# Changing a nanobody against A-type ATP synthase subunit F

The target is A-type ATP synthase subunit F from Methanococcus maripaludis.

Target sequence: MRIGVVGDPDVVVGFRLAGLTDVYEVKSPEQAAKAIEELNNNSEIGLIITTERIGEQIRDSISGVKKIVVEVPDKNGPIVRENDPVKVLVRNAVGVDIK

Starting nanobody, numbered sequentially: QVQLVESGGGPVEAGGSLRLSCAASGRVLSKIIMAWFRQAPGKEREFLSVLIEAINYTSIADSVKGRFTMSRDPAKITVYLQMNGLKPEDTAVYYCAAVRYIPLSEMYLPSMYDDWGQGTQVTVSS

Here is the predicted structure of the unmutated complex.
Amino acid sequence: MRIGVVGDPDVVVGFRLAGLTDVYEVKSPEQAAKAIEELNNNSEIGLIITTERIGEQIRDSISGVKKIVVEVPDKNGPIVRENDPVKVLVRNAVGVDIK
Amino acid sequence: QVQLVESGGGPVEAGGSLRLSCAASGRVLSKIIMAWFRQAPGKEREFLSVLIEAINYTSIADSVKGRFTMSRDPAKITVYLQMNGLKPEDTAVYYCAAVRYIPLSEMYLPSMYDDWGQGTQVTVSS
């Protein structure tokens, strides 16, 4: 199983540094919706990680996804800030990702 | 649609243990987020634990940390809540819930979950 990530430029840096490789950098809600759709249609992707800010922007696209989507907090900084629940989730995702 | 059925509740003496089960059926795949909640008489539903099995992620509420543990049987689409050191204040109806997508900061809110079981009663006597 592979893990897919959709995030803005500041957020994706942290995911890449943590070791995730299927990372989509997006700069608009339209790009985010397209990235979500592409990940949803990719049979190797088993789980999608995005941010709560993106989830709010593209709620209709997220609700149509048939895969698990987890939205991590990002409203006041990059994903690598040391919030324990988010840090644990990202470490676990890296641990199951088939690079 | 996901159908959820809780079991394993009942009367127990203070200090005792129970293991609750939630069997999931329907379109239940390893691609689902499952959680435990409880509701004591006259109170709102309280978040206890969540499991995202696909990435081995669990979180547990501080109020029960160290006493309750959430787990899954990999051979079945079944999650468990192991409850140790039970106290009278643990008396409640225990619910299993499921959802496919969730904002992590809101995983404690019952309104974020799409599917619910009927609940199983746990009664802890002094």

Every structure here is modelled and every binding outcome is a prediction, not a measurement.

## L104K/S105N

In the binder's CDR3, Leu104 touches target Val72, Val86 and Leu89, while Ser105 hydrogen-bonds to target Glu52. Would you keep L104K/S105N or drop it?

Result: Drop it; predicted binding suffers badly.

No reliable pose emerges. A charged lysine probably suits that greasy patch poorly, though Asn105 may share the blame.

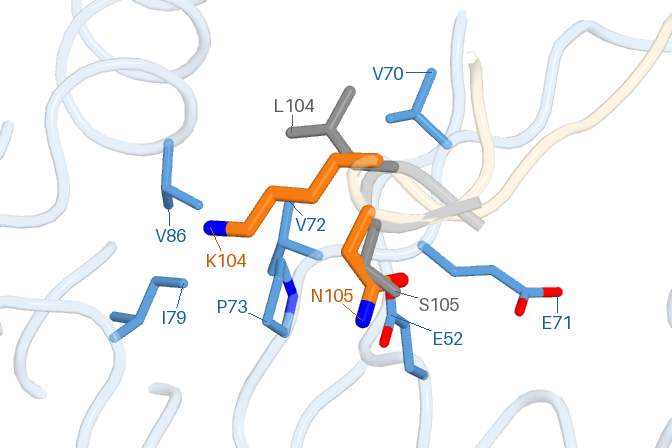
L104K/S105N laid onto the earlier pose near target Glu52, Val72 and Val86, with old side chains gray, new ones orange and target residues blue. Only one of the repeated predictions is pictured each time, with dashes for its possible hydrogen bonds; the text goes by what most predictions agree on, which may be fewer bonds.

## I55V/Y57R

In CDR2, Ile55 nestles among target Leu47, Leu89, Asn92, Ala93 and Val96. Tyr57 rests against the target's helical Val88 and Leu89. Would I55V/Y57R raise or lower binding?

Result: Lower it sharply, most likely.

The complex cannot be modelled with confidence. Shortening one side chain and charging the other may leave this nonpolar surface poorly covered.

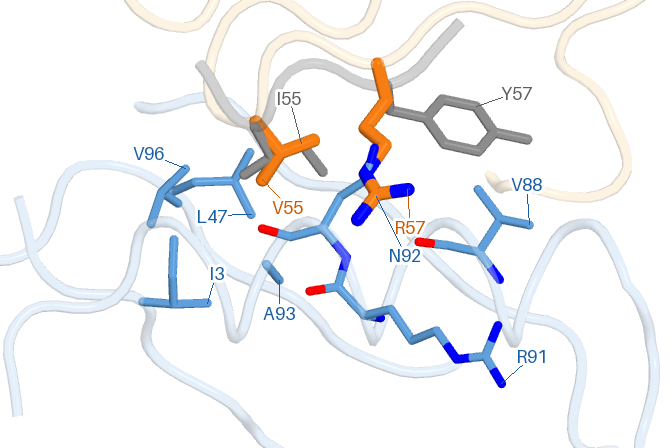
I55V/Y57R laid onto the earlier pose near target Leu47, Val88 and Asn92.

## Y57F/P103R

Binder Tyr57 touches target Val88 and Leu89, and CDR3's Pro103 lies against target Glu52 and Glu71. Would Y57F/P103R hurt binding?

Result: No, it should help. This becomes the best design so far.

Phe57 also reaches target Pro85, and Arg103 forms salt bridges with Glu52, Glu56 and Glu71. A less polar ring and a complementary charge both make sense, but their contributions can't be separated.

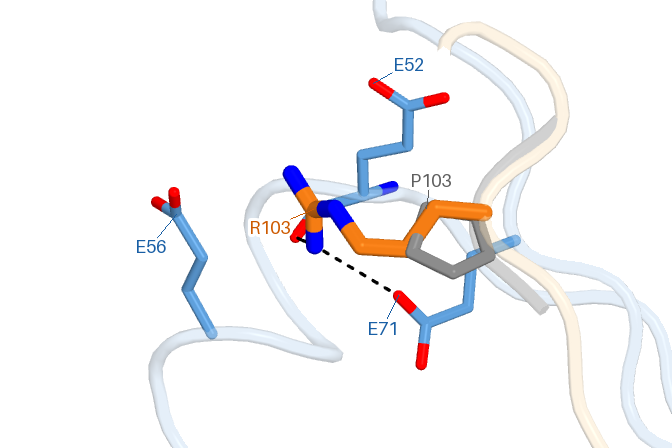
P103R with target Glu52, Glu56 and Glu71.

## F57H/L104G

Binder Phe57 and Leu104 both touch target Pro85 and Leu89, with Leu104 also reaching Val72 and Val86. Does binding go down after F57H/L104G?

Result: Yes, it is predicted to fall steeply.

The model finds no convincing pose. Histidine is more polar and glycine has no side chain, so much of the hydrophobic contact is probably lost.

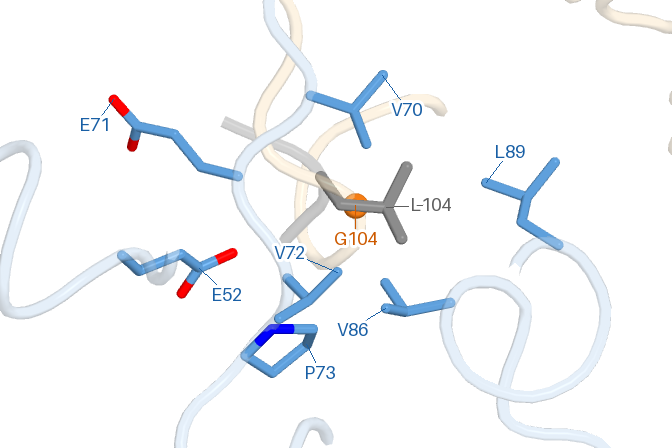
L104G with target Val72, Val86 and Leu89.

## I55L/R100K

Binder Ile55 touches target Leu89, Asn92, Ala93 and Val96. CDR3's Arg100 hydrogen-bonds to the backbone of target Val65 and Val69. How does I55L/R100K affect affinity?

Result: There is no discernible effect on predicted affinity, so the changes aren't kept.

Leu55 gains target Leu47 but leaves Val96, while Lys100 retains those backbone bonds and adds Ser63. Both changes preserve the chemistry, which probably explains the tie.

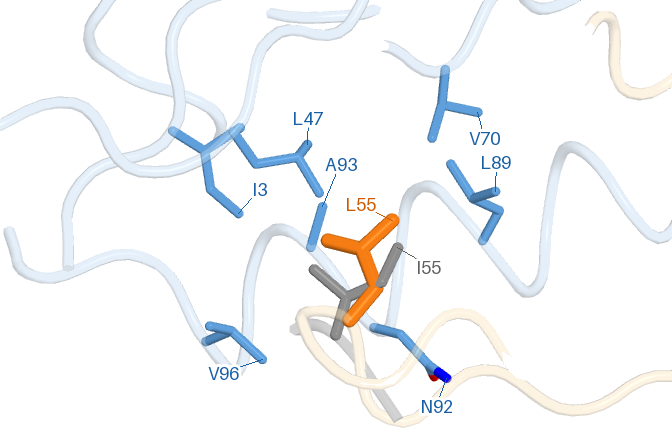
I55L with target Leu47, Leu89 and Val96.

## V99G/L104F

CDR3's Val99 has no lasting target contact, whereas Leu104 sits among target Val72, Pro85, Val86 and Leu89. How would you describe the impact of V99G/L104F?

Result: Negative, most likely, so it is set aside.

Phe104 keeps the backbone bonds to target Glu52 and Glu71 but loses Val72. The ring may fit less well, or Gly99, still away from the target, may loosen the loop.

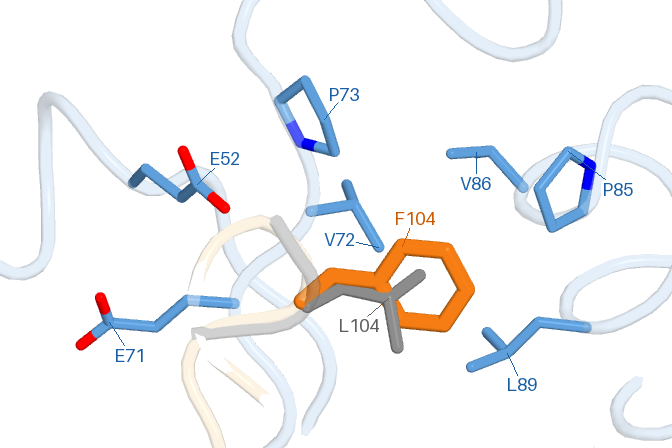
L104F with target Val72, Pro85, Val86 and Leu89.

## R103L

Binder Arg103 forms salt bridges with target Glu52, Glu56 and Glu71. Would you keep R103L or drop it?

Result: Either way; predicted binding hardly shifts. Arg103 stays.

Leucine still lies against target Glu52 and Glu71 but cannot form salt bridges. Those apparently add little, perhaps because water competes for the charges.

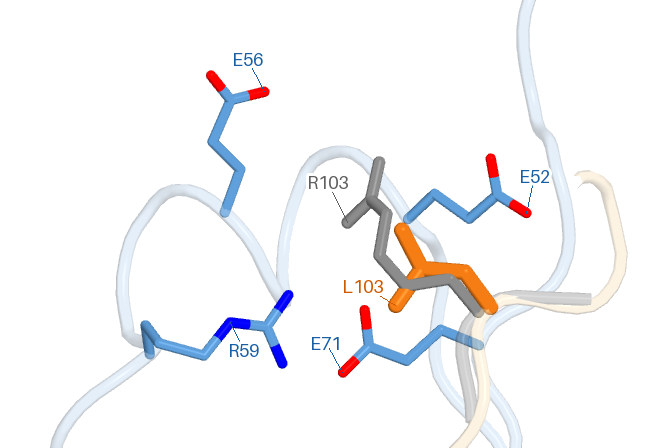
R103L with target Glu52, Glu56 and Glu71.

## R100Q/L104D

Binder Arg100 bonds to the backbone of target Val65 and Val69, and Leu104 occupies the patch around target Val72 and Val86. Would R100Q/L104D raise or lower binding?

Result: It is expected to lower it greatly.

No trustworthy pose is found. Burying aspartate among nonpolar residues is costly, making it the likelier culprit.

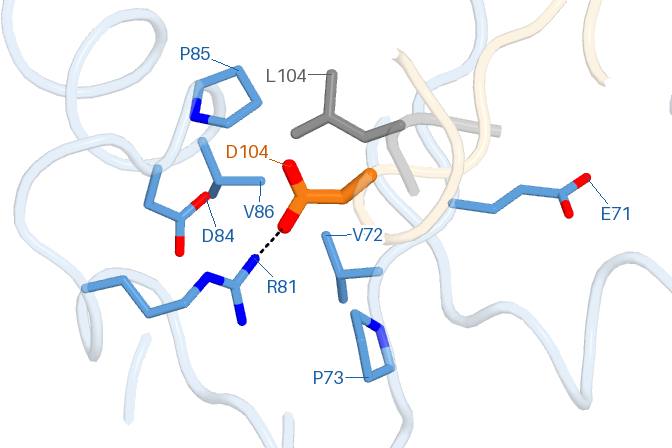
L104D with target Val72, Pro85 and Val86.

## I32G/R103Y

CDR1's Ile32 contacts target Ile68, while binder Arg103 pairs with target Glu52, Glu56 and Glu71. Would I32G/R103Y hurt binding?

Result: Yes, it's predicted to hurt a lot.

Gly32 only grazes target Ile68, and Tyr103 touches Glu71 and hydrogen-bonds to Arg59. Since Leu103 manages without salt bridges, a destabilized CDR1 or an awkward tyrosine seems the better explanation.

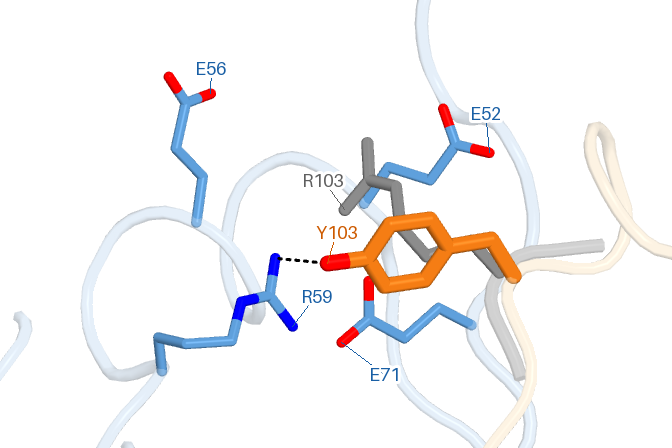
R103Y with target Glu52, Arg59 and Glu71.

## K31N/R100Q

CDR1's Lys31 just brushes target Ile68, and binder Arg100 bonds to the backbone of target Val65 and Val69. Does binding go down after K31N/R100Q?

Result: No, predicted binding goes up instead, making this the best design so far.

Asn31 settles against target Ile68. Gln100 keeps the old bonds, touches Lys67 and Ile68, and bonds to Lys67's backbone. Shedding positive charge near target Lys66 and Lys67 may help. Finding R100Q in an improved mutant also strengthens the case against Asp104.

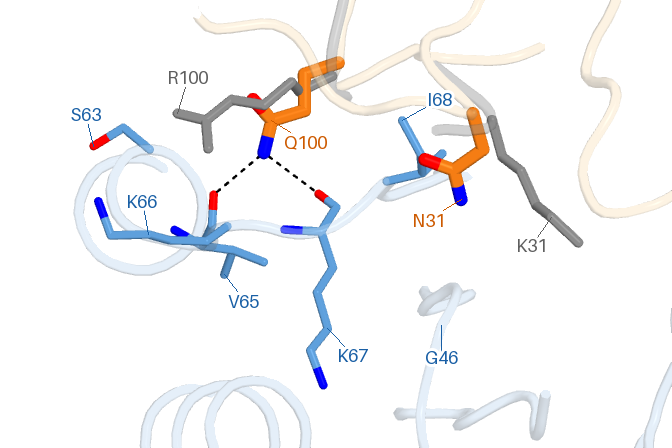
K31N/R100Q with target Val65, Lys66, Lys67 and Ile68.

## I102V/S105L

CDR3's Ile102 pairs its backbone with target strand residues Val69 and Glu71, and its side chain touches Val70. Binder Ser105 hydrogen-bonds to target Glu52. What does I102V/S105L do to affinity?

Result: Predicted affinity decreases, so neither change is kept.

Val102 retains the backbone pairing but misses target Val70. Leu105 trades the Glu52 bonds for contact with Pro73 and Pro85. Either loss could matter.

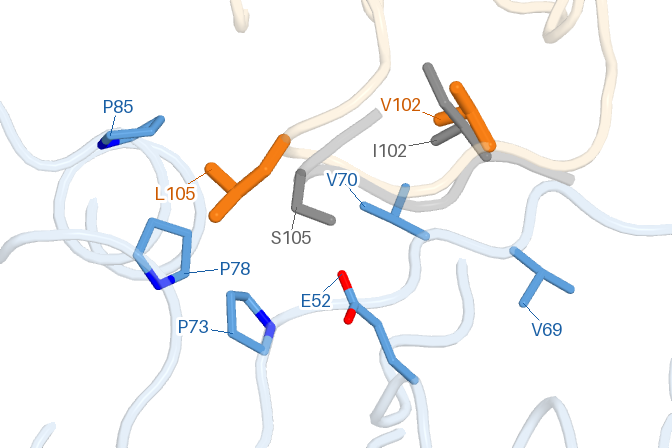
I102V/S105L with target Glu52, Val70, Pro73 and Pro85.

## Y101K

CDR3's Tyr101 lies against target Ile62, Ser63, Val65 and Val69, hydrogen-bonding to the backbone of Ile62, Ser63 and Val65. What is the impact of Y101K?

Result: Positive, most likely. It becomes the best design so far.

Lys101 still touches target Ile62, Val65 and Val69 and bonds to the backbone of Ser63 and Val65. Its flexible stem plausibly covers the nonpolar residues while its charged tip suits carbonyls at the helix end. Binder Arg103 loses its salt bridges, again suggesting they are dispensable.

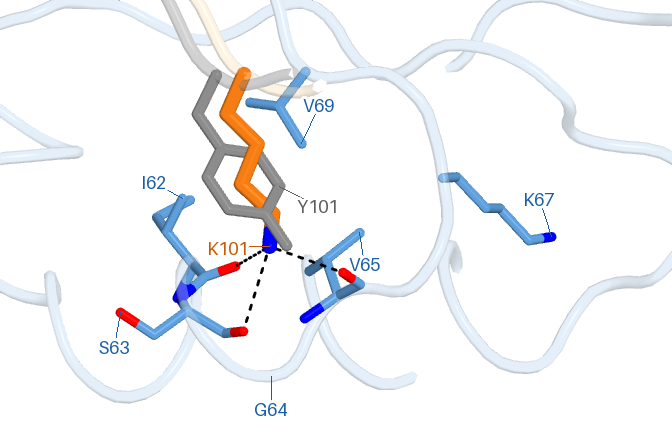
Y101K with target Ile62, Ser63, Val65 and Val69.

## I102L

Binder Ile102 touches target Val70 and pairs its backbone with Val69 and Glu71. Would you keep I102L or drop it?

Result: Drop it; modelled binding suffers.

Like valine, leucine keeps the pairing but loses target Val70. Isoleucine seems to have both the length and the branching needed for that contact.

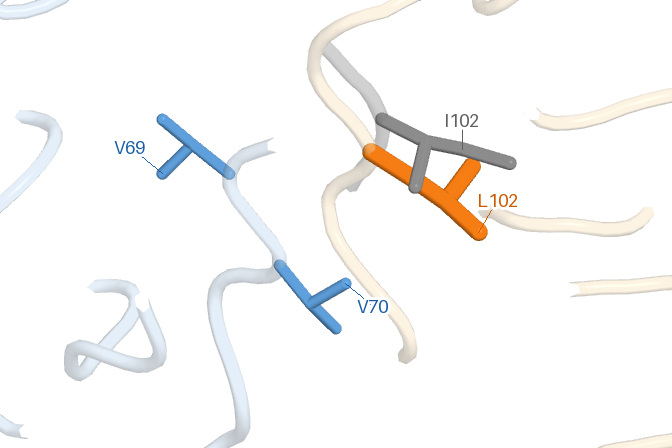
I102L with target Val69 and Val70.

## R103P/S105R

Binder Arg103 touches target Glu52 and Glu71, close to the like charge of Arg59. Binder Ser105 hydrogen-bonds to Glu52. Would R103P/S105R raise or lower binding?

Result: Lower it substantially, most likely.

The model cannot place the binder confidently. The starting design accommodates Pro103, so suspicion falls on Arg105, which may be too bulky for serine's spot.

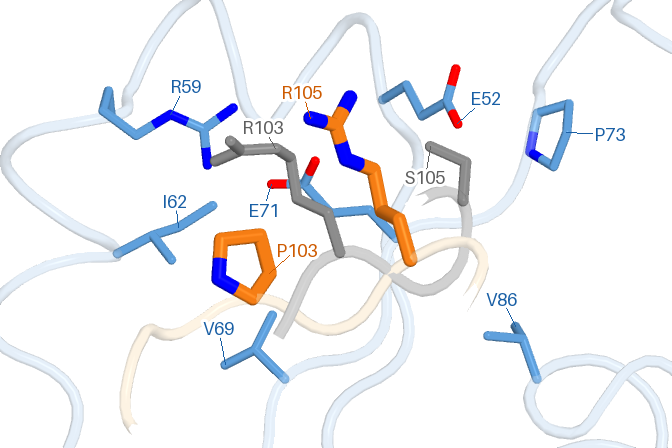
R103P/S105R with target Glu52, Arg59 and Glu71.

## N56S/F57V

CDR2's Asn56 touches and hydrogen-bonds to target Asn92, while Phe57 covers target Val88 and Leu89. Would N56S/F57V hurt binding?

Result: No, likely no real effect. The best design so far stands.

Ser56 makes no lasting contact and Val57 moves to target Ala93. Binder Ile55 picks up target Ile49 and Val70, which may compensate.

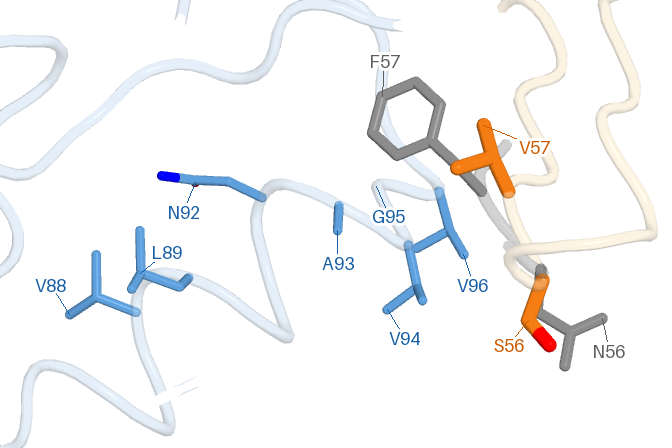
N56S/F57V with target Val88, Leu89, Asn92 and Ala93.

## L104N/S105Q

Binder Leu104 now touches target Val70 and Val72, with backbone bonds to Glu52 and Glu71. Binder Ser105 also bonds to Glu52. Does binding go down after L104N/S105Q?

Result: Yes, the prediction drops a long way.

No dependable pose appears. Asparagine probably suits the valines poorly even without a charge, and glutamine may not reproduce serine's short bond to Glu52.

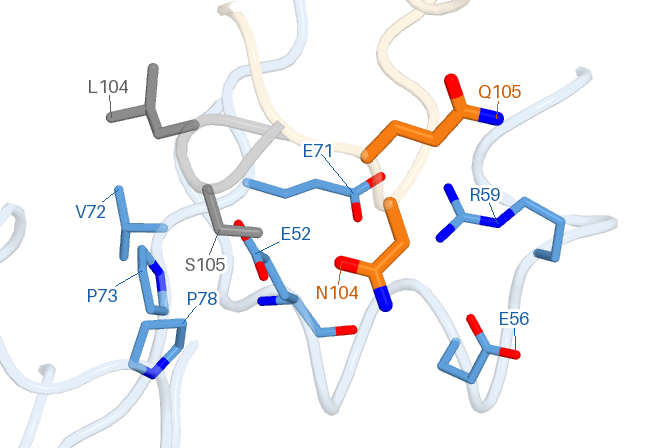
L104N/S105Q laid onto the earlier pose near target Glu52, Glu71 and Val72.

## I33V/F57L

CDR1's Ile33 contacts target Ile68, and binder Phe57 rests against target Val88 and Leu89. How does I33V/F57L affect affinity?

Result: Predicted affinity is about the same, so the changes aren't kept.

The pose shifts: Val33 scarcely reaches target Ile68, Leu57 meets Ile98, and binder Asn56 loses its bond to Asn92. The contacts don't clearly explain why this costs so little.

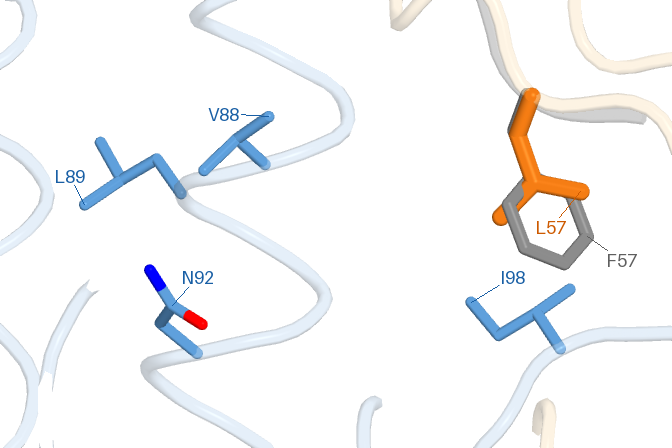
F57L with target Val88, Leu89 and Ile98.

## What this target wants

The best design overall carries K31N/Y57F/R100Q/Y101K/P103R. It has a confidently modelled interface and is predicted to bind far better than the start.

Final sequence: QVQLVESGGGPVEAGGSLRLSCAASGRVLSNIIMAWFRQAPGKEREFLSVLIEAINFTSIADSVKGRFTMSRDPAKITVYLQMNGLKPEDTAVYYCAAVQKIRLSEMYLPSMYDDWGQGTQVTVSS

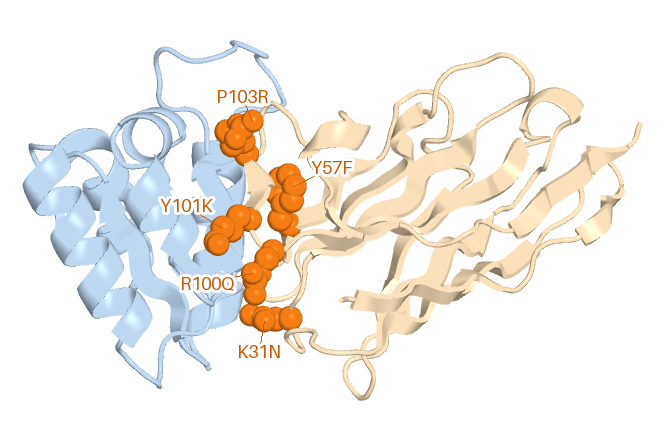
The final complex, with the target pale blue, the binder pale orange and side chains that differ from the start as orange spheres.

The predictions favor a CDR3 whose backbone, at binder positions 100, 102 and 104, pairs with the target strand at Val69 and Glu71. They favor Ile102 against target Val70, Leu104 against Val70 and Val72, and a small Ser105 bonding to Glu52. Lysine beats tyrosine at binder position 101, by the target helix end. Neutral Asn31 and Gln100 are favored together near target Lys67 and Ile68, while position 103 accepts arginine or leucine.

In CDR2, the predictions favor nonpolar side chains: isoleucine or leucine at 55, facing target Leu47 and Leu89, and phenylalanine at 57, where valine and leucine also appear tolerable.

Avoid leucine at binder position 102. Also be wary of valine there, polar or charged residues or glycine at 104, larger residues at 105, arginine or histidine at 57, and glycine at 32 or 99. These all appear in mutants with worse predicted binding, though always alongside another change.